# Variants of a minibinder against the PexRD54 WY domain

The target was the *Phytophthora* RxLR effector PexRD54, a WY domain-containing protein.

Target sequence: MMKTVREYYHDISLVDMIVSAMKASSTEKIAKRMELELFRNWHAVSHKTPDDIFQILELDEAGSMLLASPLLDMWIRYLTAFNKQTPSEKTSIIGTFLKYYDESELSQMIITAKGNTNTEKLASNLEDALSLYKNS

Starting binder sequence: SEALLAIAAKMRDRLRGRGQEEGARRLQEKYDEIAELRRRGASEDEMEDVLFEAVRIFLSLRQ

Here is the predicted structure of the unmutated complex.
């Protein structure tokens, strides 16, 4: 399904507001509620898959900043909710990444992310997932 | 509560910037509702509920 320019820019505007609002304790509660409303719309109204949302959030163009992006955190939350609600269409993090980034790129991103306390747990999980993927 | 008004205003301004003037007017109405609730000392929950009406309006204007 081809994304329209209008739909793409409309949702990212709300995403930016949510991410900004999550940074302050005074707005964190409302930001989480806004995110849930957006997720329900994406799933129940717009019928967006995690792959669709990866592109809407421009994570396919994040490059070396992918693993440090707050938008990746949002995408993982959506993917987790999606997989729970729609297990027949379950999508993996590593499987999605490999559609847009080759193994060499991902390996380098993982190495870099392991050197940062904010991303080292994610990086370790991705390293394990990539190893499993390569051996299947 | 100032943060709630700021969020409603950002949604209004984005609709206005895209030429969606009726949508911007609807968001302005929600902004004004939040401001009036604040003036009357209403609960934060009441103001948040109005903000979520505004979020739903914003999302509906994509579809």
């Amino acid at each position: 399904m081809m994304k329209t320019v209008r739909e793409y820019y409309h949702d990212i505007s709300l995403v930016d507001m949510i991410v900004s609002a999550m940074k302050a304790s005074s707005t964190e509660k409302i930001a989480k509620r806004m995110e849930l409303e957006l997720f329900r719309n994406w799933h129940a109204v717009s019928h967006k898959t995690p792959d669709d949302i990866f592109q809407i959030l421009e994570l396919d163009e994040a490059g070396s900043m992918l693993l440090a992006s707050p938008l990746l955190d949002m995408w993982i939350r959506y993917l987790t909710a999606f997989n729970k609600q729609t297990p027949s269409e379950k999508t993996s993090i590593i499987g999605t990444f490999l559609k847009y980034y080759d193994e060499s790129e991902l390996s380098q991103m993982i190495i870099t992310a392991k050197g940062n306390t904010n991303t080292e747990k994610l990086a370790s999980n991705l390293e394990d997932a990539l190893s499993l993927y390569k051996n299947s | 509560s100032e943060a709630l008004l700021a969020i409603a205003a950002k949604m209004r301004d984005r609709l206005r910037g895209r030429g969606q003037e009726e949508g911007a007017r609807r968001l302005q109405e929600k902004y004004d509702e939040i401001a009036e609730l604040r003036r009357r000392g209403a609960s934060e929950d009441e103001m948040e509920d109005v903000l979520f009406e505004a979020v739903r309006i914003f999302l509906s204007l994509r579809q």

All structures and binding outcomes described here were predicted, not measured.

## Trial 1: M11G and F52D

Binder M11 lay against target M17, and binder F52 against target I30, R33 and M34. Given M11G and F52D, the binder was predicted to bind far worse, so the starting sequence remained the working design. The variant could not be placed reliably. Either edit may have removed needed nonpolar contact, and glycine may also have loosened the binder's first helix.

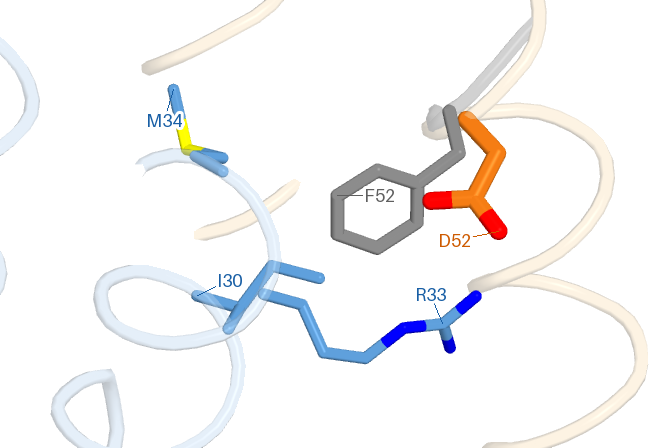
F52D, overlaid on the starting pose, with the old side chain gray, the new one orange and target I30, R33 and M34 blue. Dashes in these pictures mark polar contacts in a single prediction; the discussion ignores those that don't recur across predictions.

## Trial 2: R18L and L61H

Binder R18 rested on target H10, near the like-charged target R6, while binder L61 only grazed H10. When it came to R18L and L61H, predicted binding stayed about where it was, and neither edit was kept. Both new residues met H10 much as before, suggesting that the charge at position 18 mattered little.

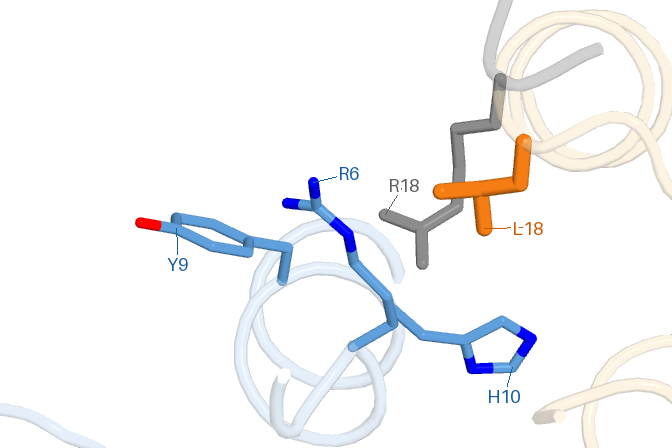
R18L with target R6, Y9 and H10.

## Trial 3: D45W and L59K

Binder D45 scarcely reached target K29, whereas binder L59 sat among target L14, E37, L38 and N41. The modelled interaction between the target and the D45W/L59K variant suffered greatly, and the edits were dropped. No dependable pose emerged. Placing a charged lysine beside the target's leucines was a plausible cause, although D45W was not tested alone.

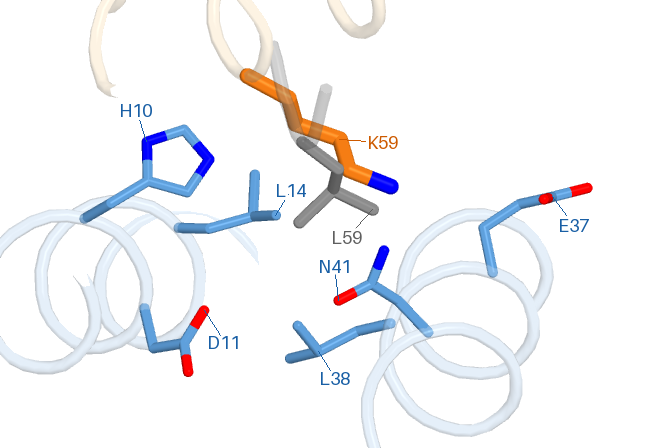
L59K with target H10, D11, L14, E37, L38 and N41.

## Trial 4: R14H and R62P

Binder R14 hydrogen-bonded to target S13. Binder R62, in the terminal loop, contacted target E7 and H10, formed a salt bridge with D11 and hydrogen-bonded to N41 and S46. Relative to the working design, R14H and R62P made the predicted interaction stronger, and both were carried forward.

Binder H14 nestled against target Y9, H10 and S13. Target H10 gained hydrogen bonds from binder H14 and Q20 and contact with binder L15, and its backbone hydrogen bond with binder F58 gave way to one with P62. This closer fit around H10 may have outweighed the lost arginine contacts, though neither edit could be credited alone.

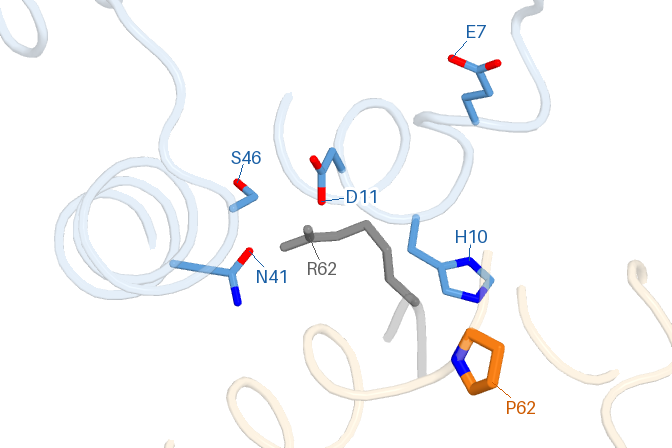
R62P with target E7, H10, D11, N41 and S46.

## Trial 5: K10W and F58L

Binder K10 touched target M17, and binder F58 touched target H10. The K10W/F58L variant's predicted affinity decreased, and it was set aside. Binder W10 spread across target S13, L14 and M17, and binder L58 still reached H10, but binder M11 lost M17. Tryptophan may have displaced its neighbour, or leucine may have covered H10 less well than a ring.

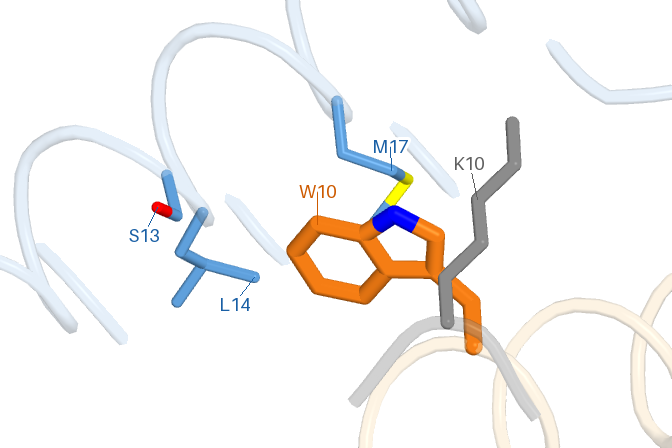
K10W with target S13, L14 and M17.

## Trial 6: V55H and Q63M

Binder V55 contacted target E37. Binder Q63 lay against target Y8 and H10, hydrogen-bonding to D11 and the backbone from Y9 to D11. With V55H and Q63M, computed affinity stayed roughly level, and the working design was unchanged. Binder M63 kept only the H10 contact, while binder H55 added target L14 and M34, hydrogen-bonding to the latter's backbone. Gains and losses may have cancelled.

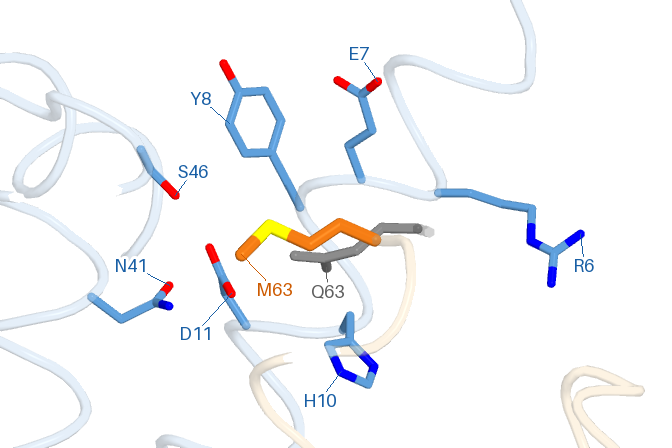
Q63M with target R6, E7, Y8, H10, D11, N41 and S46.

## Trial 7: M11W and L59Y

Binder M11 met target M17, and binder L59 met target L14, L38 and N41. Given M11W and L59Y, the binder was expected to bind far worse, and neither edit was retained. Binder W11 reached target L14, M17 and M34, and binder Y59 added a hydrogen bond to target D11. However, the pose moved, and binder H14 lost target Y9 and its hydrogen bond to H10. The larger rings probably did not fit the earlier arrangement.

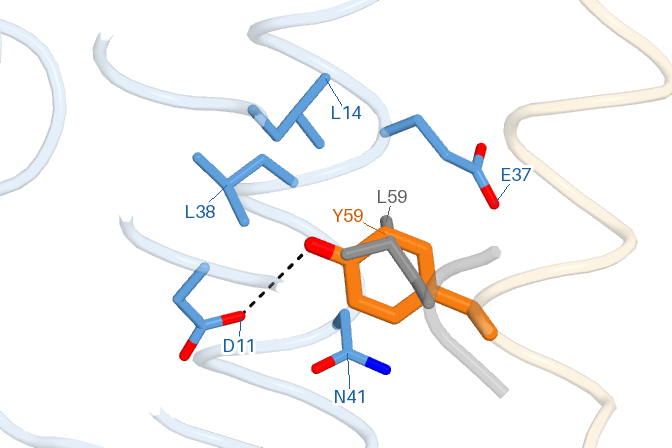
L59Y with target D11, L14, E37, L38 and N41.

## Trial 8: E48P and F58N

Binder E48 touched target I30 and formed a salt bridge with R33, while binder F58 covered target H10. As for E48P and F58N, predicted binding became much worse, and both were discarded. The binder's placement was uncertain. Proline may have disrupted its third helix, and asparagine offered little of phenylalanine's nonpolar surface.

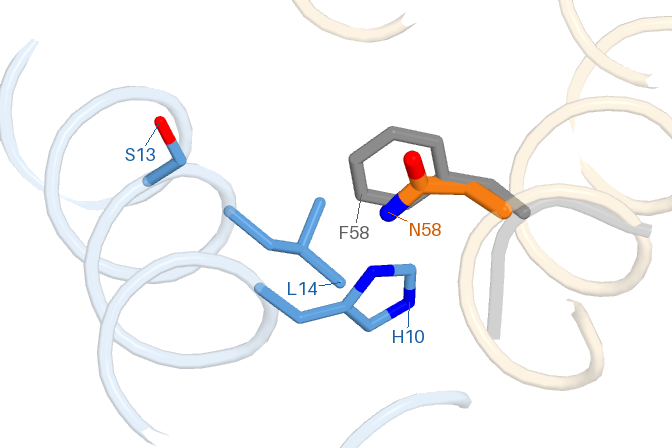
F58N with target H10, S13 and L14.

## Trial 9: D49L and L61F

Binder D49 formed a salt bridge with target R33, and binder L61 brushed target H10. The predicted interaction with the D49L/L61F variant suffered, so the working design stood. Binder L49 made no lasting contact, F61 remained peripheral, and Q20 lost its hydrogen bond to target H10. The missing polar interactions were the likely cost.

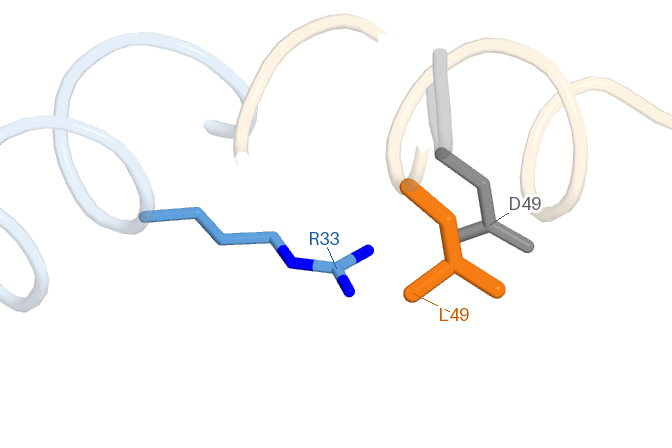
D49L with target R33.

## Trial 10: E48Y and F52R

Binder E48 contacted target I30 and paired with R33, while binder F52 lay on target R33 and M34. Relative to the working design, E48Y and F52R strengthened the modelled interaction, and both were adopted.

Binder Y48 stretched over target K29, I30 and R33, and binder R52 leaned on target E37. Binder L51 took up contact with M34, and binder D45 replaced D49 as R33's salt-bridge partner. Broader coverage by tyrosine may have helped, as may a positive charge near E37, but the effects were not separated.

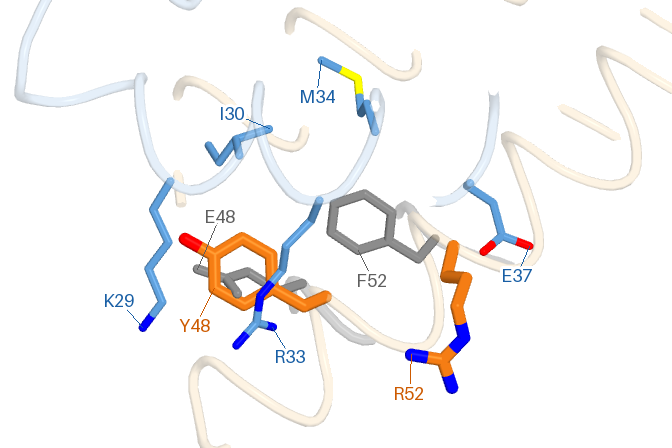
E48Y and F52R with target K29, I30, R33, M34 and E37.

## Trial 11: K10G and H14Y

Binder K10 rested on target M17, while binder H14 touched target Y9 and hydrogen-bonded to H10 and S13. The K10G/H14Y variant's computed affinity decreased sharply, and it was not kept. Binder G10 hardly reached M17, and binder Y14 touched H10 and S13 without hydrogen bonds. Binder P62 also lost its bond to H10. Tyrosine probably fitted this polar site poorly, and glycine may have weakened the helix.

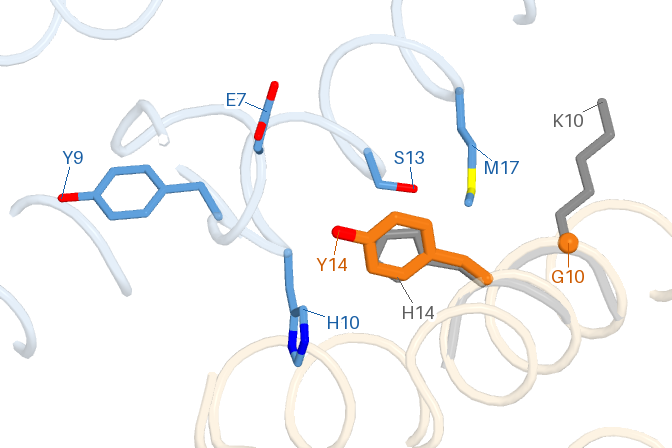
H14Y and K10G with target E7, Y9, H10, S13 and M17.

## Trial 12: L27I and R52L

Binder L27, in the second helix, had no persistent target contact, and binder R52 lay against target E37. With L27I and R52L, predicted affinity rose, and both entered the working design.

Binder L52 settled on target I30, R33 and M34, while binder D45 and D49 formed salt bridges with target K29 and R33, respectively. Leucine probably suited this largely nonpolar patch better than arginine. Binder I27 stayed off the interface, although an indirect contribution could not be excluded.

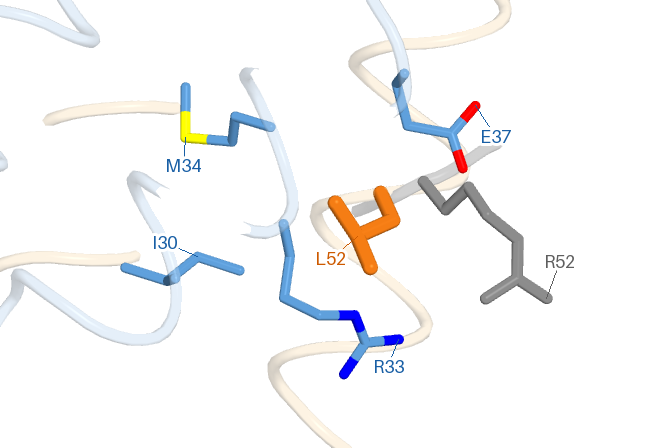
R52L with target I30, R33, M34 and E37.

## Trial 13: L51W and L59K

Binder L51 contacted target I30, and binder L59 contacted target L14, L38 and N41. Given L51W and L59K, the binder was predicted to bind far worse, and both were rejected. No reliable complex was obtained. The resemblance to trial 3 pointed to lysine at position 59, though tryptophan may have added crowding.

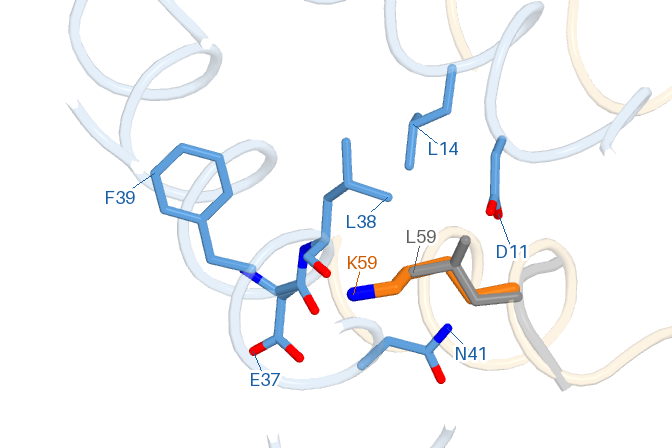
L59K, overlaid on the working design's pose, with target D11, L14, E37, L38, F39 and N41.

## Trial 14: V55Y and Q63Y

Binder V55 touched target M34 and E37, and binder Q63 hydrogen-bonded along target Y9 to D11. When it came to V55Y and Q63Y, modelled binding became far worse, and neither was kept. Binder Y63 touched target E7 and H10 without hydrogen bonds. Binder Y55 made the contacts H55 had made in trial 6, but binder L52 lost M34. Since that trial tolerated losing Q63, the bulk of one or both tyrosines was a likelier cause than those missing bonds alone.

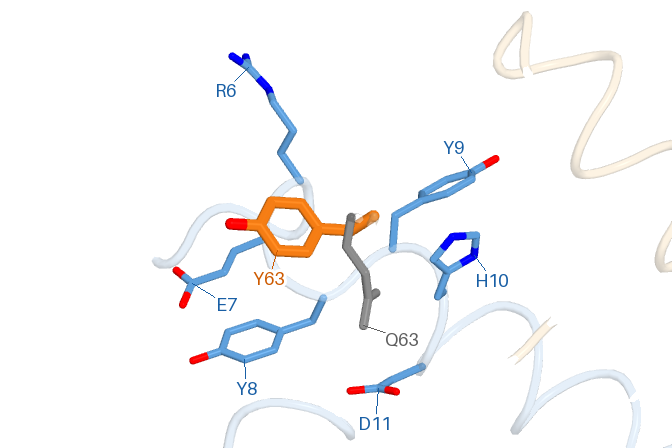
Q63Y with target R6, E7, Y8, Y9, H10 and D11.

## Trial 15: H14M and L59Y

Binder H14 engaged target Y9, H10 and S13, and binder L59 engaged target L14, L38 and N41. The predicted interaction with the H14M/L59Y variant suffered badly, leaving the working design in place. Binder Y59 kept leucine's partners, but binder M14 touched only target S13 and L14, and binder L15 and Q20 lost their hold on H10. Disruption around H10 was a likely cause, though L59Y had also accompanied a large predicted loss in trial 7.

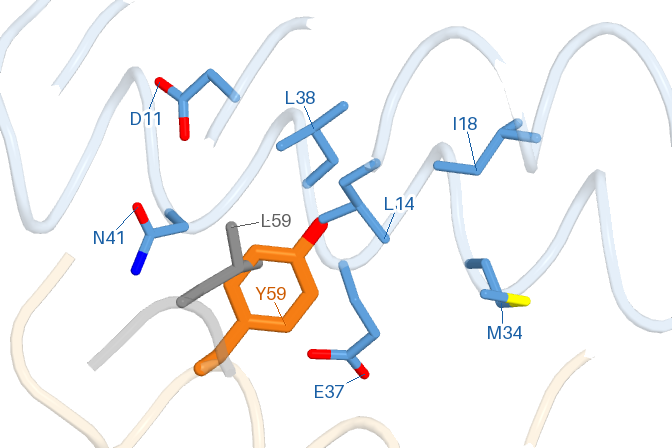
L59Y with target D11, L14, I18, M34, E37, L38 and N41.

## Trial 16: L15H and R56K

Binder L15 touched target H10, and binder R56 formed a salt bridge with target E37. The L15H/R56K variant's predicted affinity decreased, and the edits were dropped. Binder H15 still met H10. Binder K56 touched E37 without the salt bridge and sat near the positively charged target R40, suggesting poorer charge pairing.

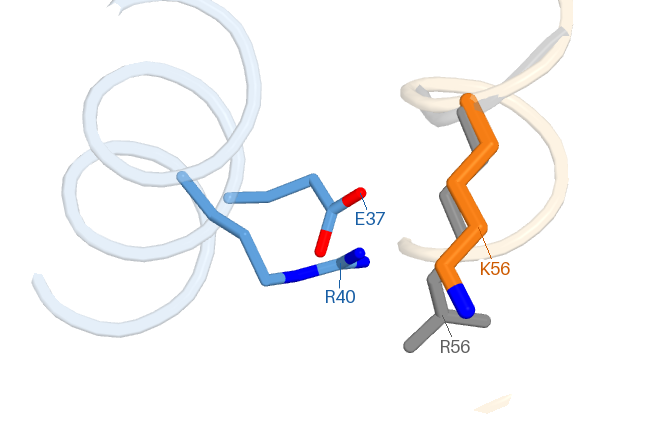
R56K with target E37 and R40.

## Trial 17: R18W and Q63V

Binder R18 lay against target Y9, and binder Q63 hydrogen-bonded to target Y9, H10 and D11. With R18W and Q63V, computed affinity fell, and neither edit was adopted. Binder W18 contacted target R6 and Y9, and binder V63 contacted target R6, E7 and H10. The new packing apparently did not repay the loss of glutamine's hydrogen bonds and of the H10 contacts made by binder L15 and Q20.

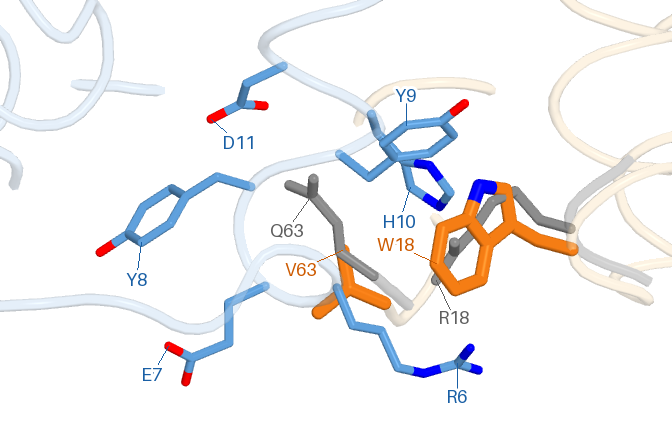
Q63V and R18W with target R6, E7, Y8, Y9, H10 and D11.

## The design with R14H, L27I, E48Y, F52L and R62P

The best design came from trial 12 and was predicted to bind far better than the starting binder.

Final sequence: SEALLAIAAKMRDHLRGRGQEEGARRIQEKYDEIAELRRRGASEDEMYDVLLEAVRIFLSLPQ

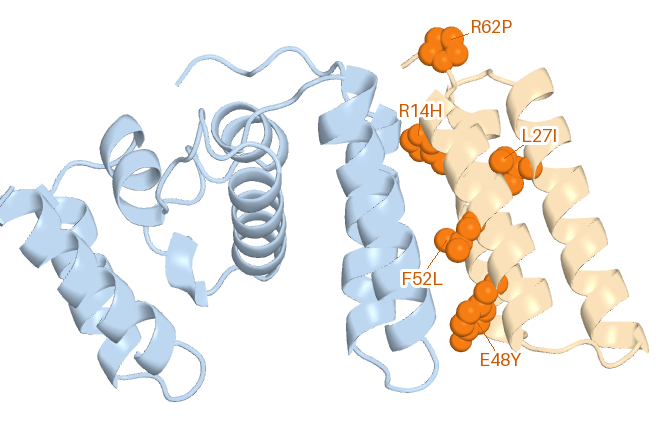
The final complex, with the target pale blue, the binder pale orange and the side chains that differ from the start as orange spheres.

Around target H10, the predictions favored hydrogen-bonding histidine at binder position 14 together with proline at 62, supported by binder L15, Q20, F58 and Q63. On the target's nonpolar surface, they favored binder leucines at 59, against target L14 and L38, and at 52, against target I30 and M34, with binder K10 and M11 covering target M17. At the charged edge, they favored binder Y48 over target K29 and I30, acidic binder residues at 45 and 49 facing target K29 and R33, and binder R56 paired with target E37.

Although paired edits left individual effects uncertain, the predictions disfavored lysine or tyrosine at binder position 59, aspartate at 52, tyrosine or methionine at 14, large aromatic rings at 10, 11 or 55, glycine or proline within the contacting helices, and edits that gave up the salt bridges at 49 or 56 without replacement.